A minibinder against aspartate-semialdehyde dehydrogenase

The surface that this binder covers on aspartate-semialdehyde dehydrogenase from Alphaproteobacteria consists mostly of loops, with a few strand residues among them. It combines a hydrophobic patch, several glutamates and the end of the target chain. The binder has 63 residues and meets this surface with its first helix, third helix and C-terminal loop. All structures here are computed, and every effect on binding is a prediction drawn from them rather than a measurement.

Target sequence: MISHRILSGLACALLLISCQQATGDDPGGQGAANSEDGSADPASQLRLRPDGLEVTGAEGIYLAFDSPRETVERELARVLGPIADRSRNAECGAGTVDSTRFPGGLTVNFQAGRLKGWVLKDPGGSTNEIATDKGIGLGSDEGALDKAYSVEAMESTLGDEFVTDQGISGFLTGQEGSRKVEALYSGTTCFVR

Starting binder sequence: QDYAKYARYILRKLEEFDPELAEKFRELFKKYQNKDGSISEKKFRKLLKEFSKEYKFPLWKLQ

Each round mutates the baseline, the best design so far, which at first is the starting binder.

Round 1 makes K5N/W60Q in the binder. K5 only grazes target E91, while W60 lies against target K121, L158, F171, T173, E182, A183 and F191 and forms a backbone hydrogen bond with L158. The variant's predicted binding is judged far worse than the baseline's. No reliable bound arrangement emerges. Placing a polar amide on a largely hydrophobic patch is the likely cause, although K5N may contribute.

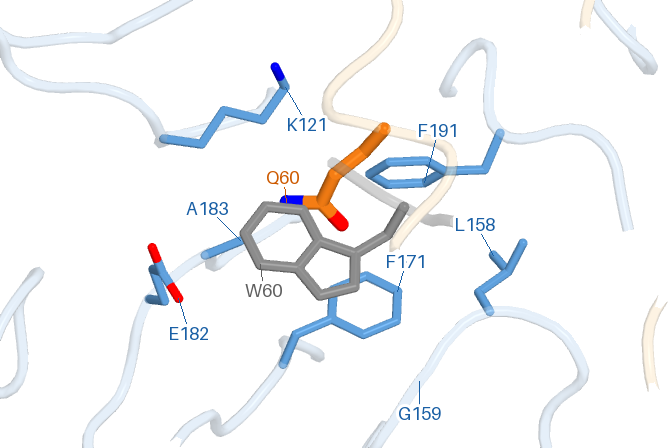
W60Q overlaid on the earlier design's pose, with the old side chain gray, the new one orange and target residues including L158, F171 and F191 blue. Here and below, any dashes link polar atoms that lie close in one sampled model; the text counts only contacts that most of the models share.

Round 2 makes L59V in the binder's loop, where leucine rests on target L158 and pairs with its backbone. With valine in place, the target is predicted to be engaged less well. Both interactions survive, but binder K49 loses touch with target T157. Branching close to the backbone may shift the loop, though the local contacts do not explain the decline.

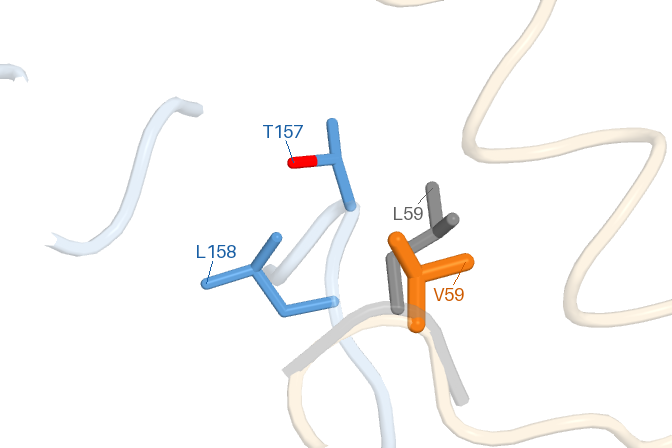
L59V beside target T157 and L158.

Round 3 makes Y6D/L48K. Binder Y6 lies against target E91 and V192, and L48 against target T157 and R193. Predicted affinity increases, and the variant becomes the baseline. K48 hydrogen-bonds to T157 and the R193 backbone, while D6 keeps the V192 contact and binder I10 joins it. Binder F44 and R45 lose contacts with R193, and S52 its bond to T157. Lysine plausibly helps by bringing a flexible donor to polar groups, but its effect is not separated from that of Y6D.

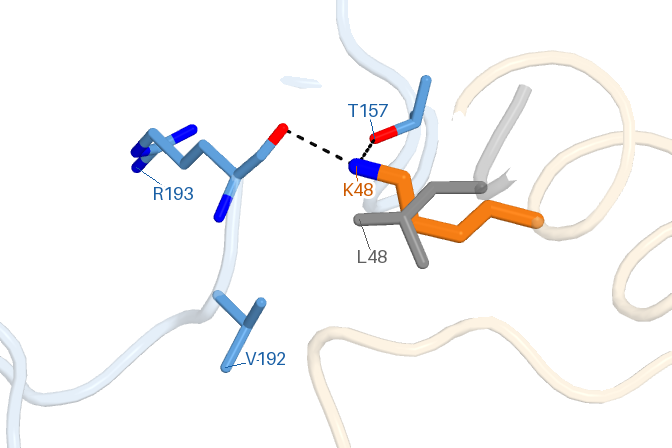
L48K with target T157, V192 and R193.

Round 4 makes I10L/R45H, at binder residues that touch target V192 and T157, respectively. The pair produces about equivalent computed binding and is not kept. Both contacts persist, H45 adds a hydrogen bond to the target R193 backbone, and binder K61 forms a salt bridge with target E182. The polar additions may only repay the cost of displacing water.

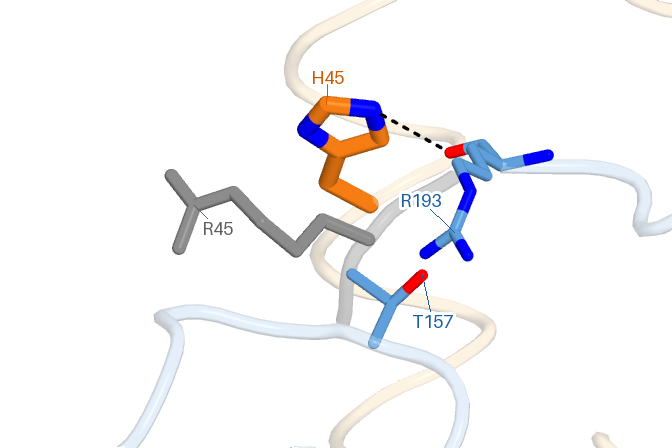
R45H with target T157 and R193.

Round 5 makes K48S/W60I. Binder K48 links target T157 and R193, and W60 covers the patch around target L158 and F171. Modelled binding is judged far worse, and the binder cannot be placed with confidence. Serine is probably too short to make the link, and isoleucine may have an unsuitable shape for the patch. Either could dominate.

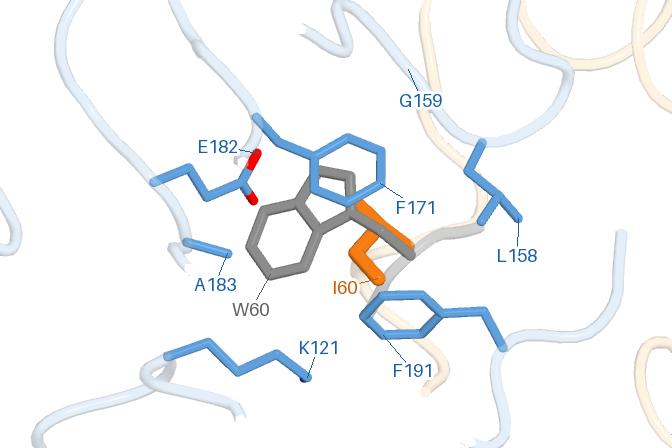
W60I among target residues including L158, F171 and F191.

Round 6 makes K61E, reversing the charge of a binder residue that now only brushes target K121 and E182. The target is predicted to be engaged about as well as by the baseline, which stands. E61 makes a backbone hydrogen bond to K121 but sits near the like charge of target D122, and the effects may cancel.

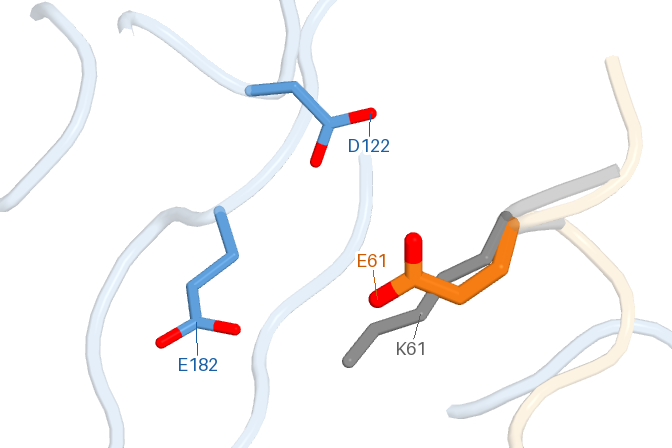
K61E near target D122 and E182.

Round 7 makes K48H alone, replacing the lysine that bonds to target T157 and the R193 backbone. Predicted affinity decreases sharply. Histidine keeps the T157 bond but not the one to R193, and binder K49 loses both its salt bridge to target E155 and its contact with T157. A shorter, stiffer and mostly neutral side chain appears unable to span the site, and may unsettle its neighbor.

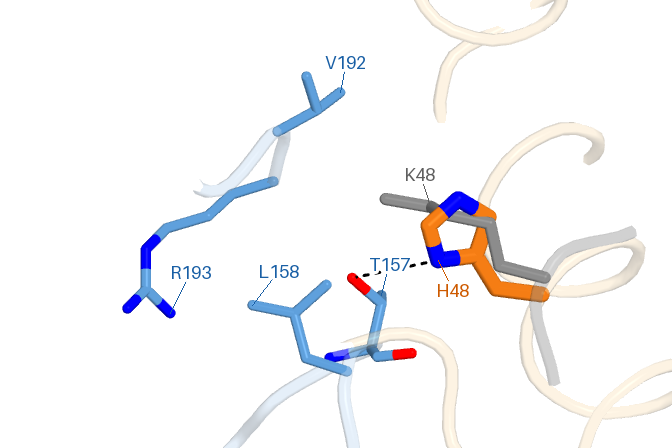
K48H with target T157, L158, V192 and R193.

Round 8 makes I10W/L59Y, enlarging binder residues that rest on target V192 and L158, respectively. The pair produces far looser predicted binding. With no dependable model of the complex, crowding by one or both rings is only a plausible guess.

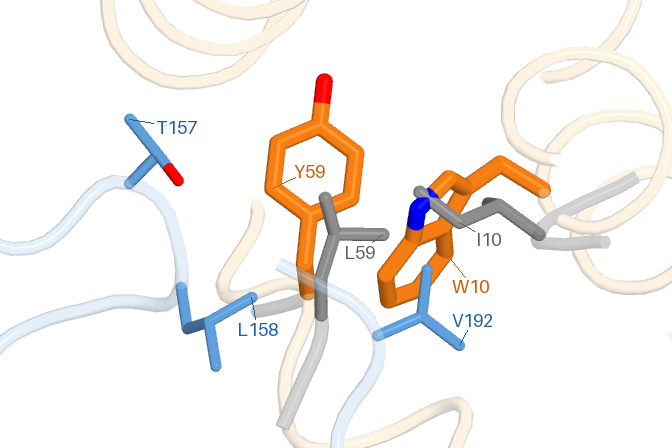
L59Y and I10W with target T157, L158 and V192.

Round 9 makes K48L/W60Y, changing the binder's link to target T157 and R193 along with its cover for the hydrophobic patch. Predicted binding is judged worse. L48 touches both partners without hydrogen bonds. Y60 stays on target L158 and F171 and bonds to E182, but gives up K121, A183 and F191. Losses at either position could outweigh the contacts gained elsewhere.

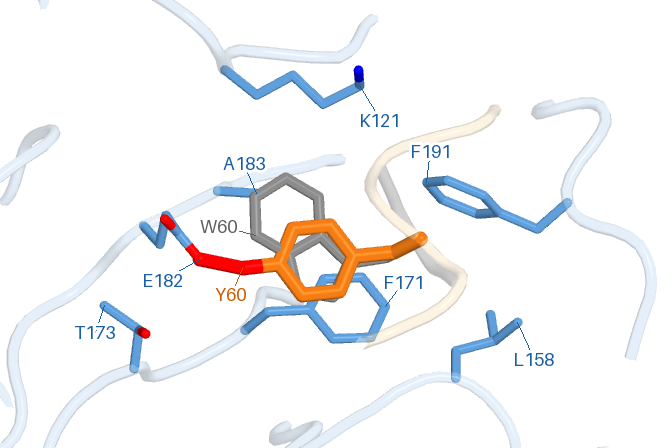
W60Y among target residues including L158, F171 and E182.

Round 10 makes A4D/K48L. Binder A4 has no lasting contact with the target, whereas K48 bonds to target T157 and R193. With these mutations, the target is expected to be engaged less well. D4 remains off the interface, L48 again offers only packing, and binder Y9 loses its contacts with target N89 and E91. The missing lysine bonds are a likely cause, though D4 may also disturb the first helix.

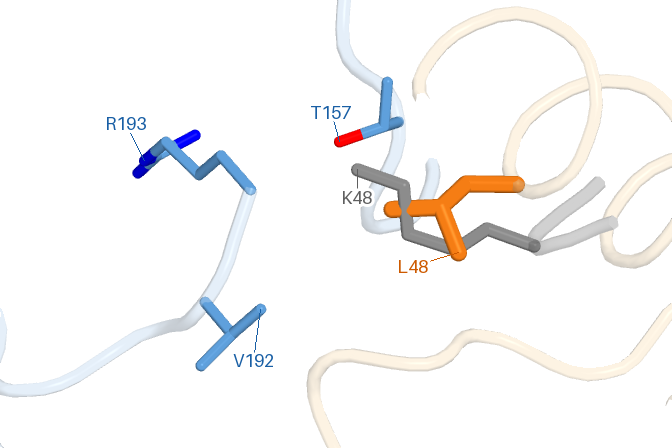
K48L with target T157, V192 and R193.

Round 11 makes K48L/P58R, pairing the same lysine replacement with a change at a binder proline that skims target L158 and G159. Computed affinity decreases. R58 approaches more of the target but only glancingly, and L48 again makes no hydrogen bonds. The decline of K48L with three different partners suggests that the lysine's polar tip matters.

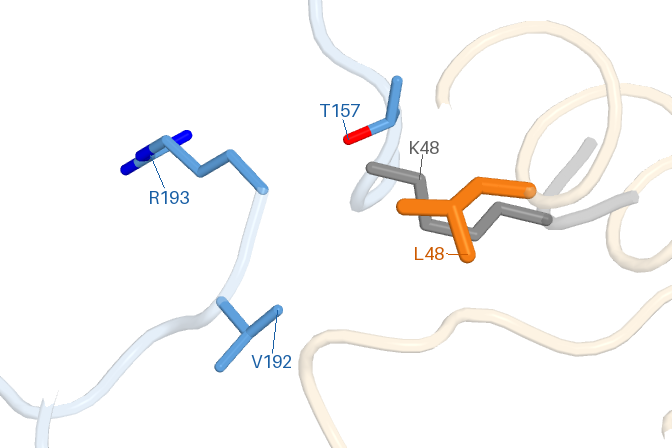
K48L beside target T157, V192 and R193.

Round 12 makes K61L, removing the binder charge that lies loosely by target K121 and E182. It produces roughly equivalent predicted binding and is set aside. L61 merely grazes K121, which suggests that a hydrophobic side chain finds little to hold here.

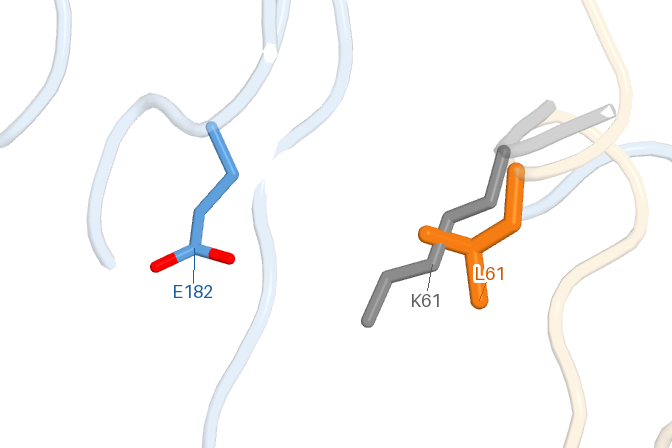
K61L near target E182.

Round 13 makes Q63F at the binder's C-terminus, where glutamine touches target V119, C190 and F191 and makes a backbone hydrogen bond to K121. Predicted binding is judged better, and Q63F joins Y6D/L48K in the baseline. F63 settles against target C190, F191 and V192. Since this mutation stands alone, the gain is its own, probably because burying nonpolar surface is worth more than the lost hydrogen bond.

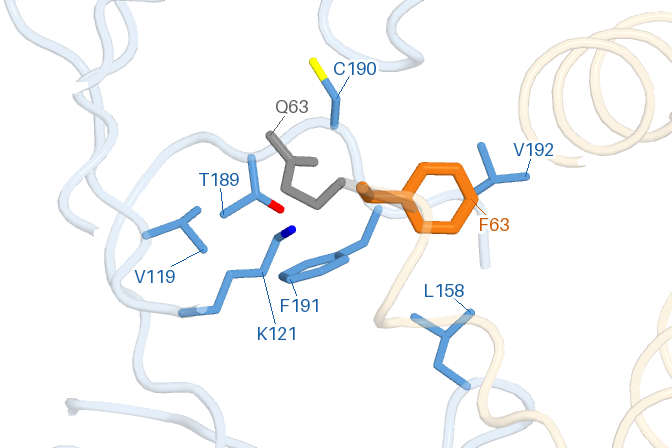
Q63F among target residues including C190, F191 and V192.

Round 14 makes Y9R/W60Y. Binder Y9 bonds to target N89 and lies on E91 and V192, while W60 occupies the hydrophobic patch. The target is predicted to be engaged less well than by the new baseline. R9 trades the N89 bond for one to the E91 backbone, and Y60 again bonds to target E182 while leaving K121 and F191. The tyrosine hydroxyl may be costly to bury, but Y9R could equally be responsible.

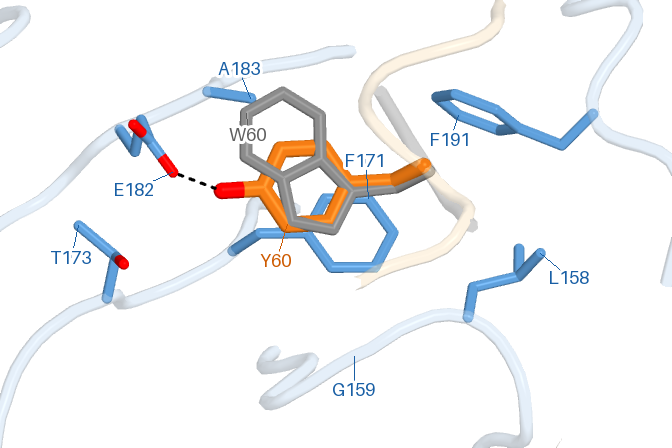
W60Y with target residues including L158, F171, E182 and A183.

Round 15 makes R12K/F63I. Binder R12 forms a salt bridge with target E91, and F63 covers target C190, F191 and V192. Modelled affinity decreases. K12 preserves the bridge, whereas I63 loses V192 while gaining a backbone bond to target K121, and binder W60 slips off F191. Loss of the ring is the likelier cause, though it is not isolated.

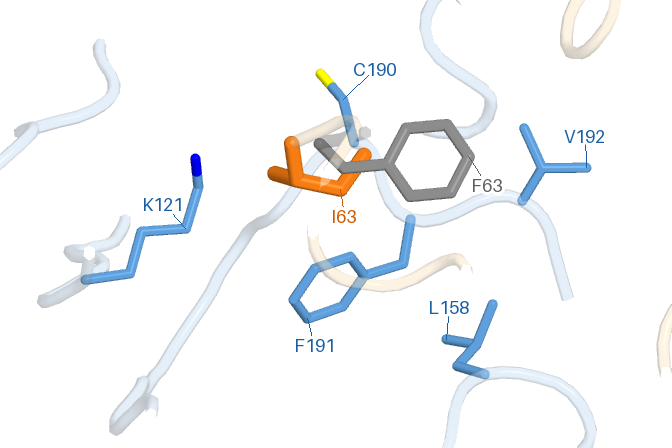
F63I with target K121, L158, C190, F191 and V192.

Round 16 makes Y9F/K49R. Binder Y9 hydrogen-bonds to target N89, and K49 pairs with target E155 while touching T157. The mutations produce about equivalent predicted binding, leaving the baseline unchanged. F9 lies against target N89, E91 and V192, R49 keeps the lysine's contacts, and binder W60 loses target F191. Neither the hydroxyl at position 9 nor that F191 contact seems essential.

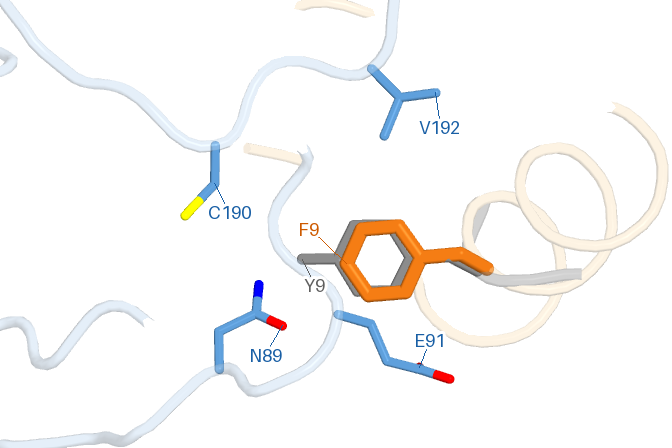
Y9F with target N89, E91, C190 and V192.

Round 17 makes W60M alone, replacing the ring that spreads over target K121, L158, F171, E182, A183 and F191. Computed binding is judged about equivalent, and tryptophan stays. M60 retains only the backbone bond to L158 and packing against L158 and F171. These appear to be the heart of the site, which a flexible nonpolar chain can serve without being large or aromatic.

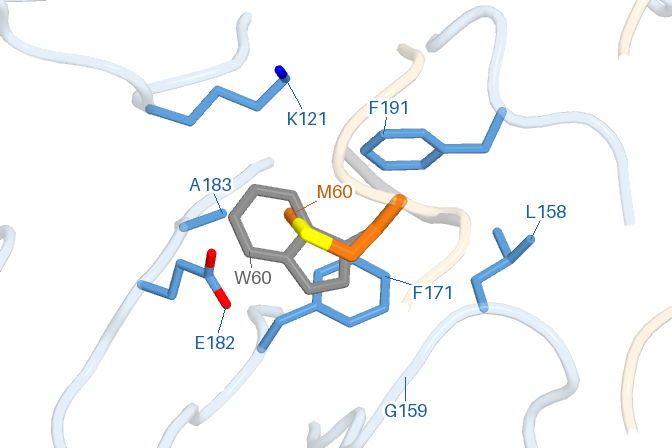
W60M among target residues including L158, F171 and F191.

Round 18 makes W60F/K61R, changing the tryptophan on the hydrophobic patch and the lysine that brushes target K121 and E182. The target is predicted to be engaged better, and both mutations are kept. F60 preserves the backbone bond and lies against target L158, F171, T173, E182 and A183. R61 makes a salt bridge with E182 and a backbone hydrogen bond to K121. A compact nonpolar ring and a longer cation may both help, but their shares are unknown.

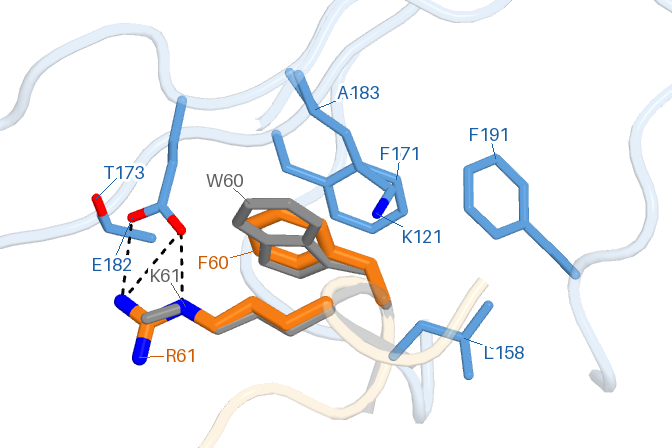
W60F and K61R with target residues including K121, L158, F171 and E182.

The best design overall carries Y6D/L48K/W60F/K61R/F63 in place of the starting residues, the last of these from Q63F. It is predicted to bind far better than the starting binder, and its interface is modelled with confidence.

Final binder sequence: QDYAKDARYILRKLEEFDPELAEKFRELFKKYQNKDGSISEKKFRKLKKEFSKEYKFPLFRLF

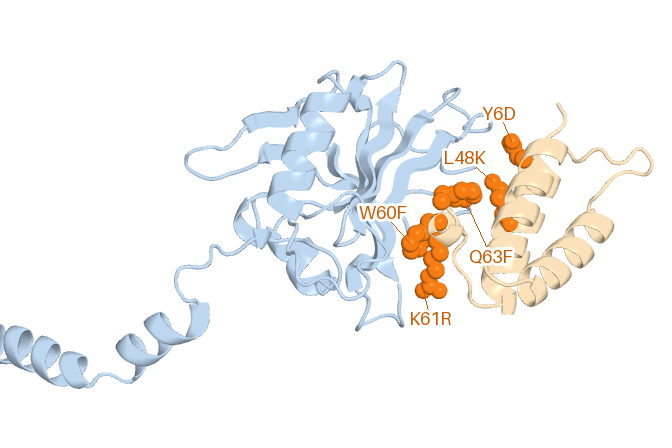
The whole final complex, with the target pale blue, the binder pale orange and side chains that differ from the start as orange spheres.

The predictions favor a binder loop that pairs its backbone with target L158 and lays nonpolar side chains around it: leucine at 59, phenylalanine at 60 over target L158 and F171, and phenylalanine at 63 over target F191 and V192. Tryptophan or methionine also serves at 60. Position 61 is tolerant, with arginine able to reach target E182. On the third helix, they favor lysine at 48 to link target T157 with the R193 backbone, beside a cation at 49 facing target E155. On the first helix, the favored designs keep an aromatic ring at 9 and an aliphatic residue at 10 against target V192, with a cation at 12 for target E91.

The clearest things to avoid are histidine at 48 and valine at 59. With less certainty, because they appear only in paired mutations, the predictions also disfavor leucine or serine at 48, glutamine, isoleucine or tyrosine at 60, large rings at 10 and 59, arginine at 9 and isoleucine at 63.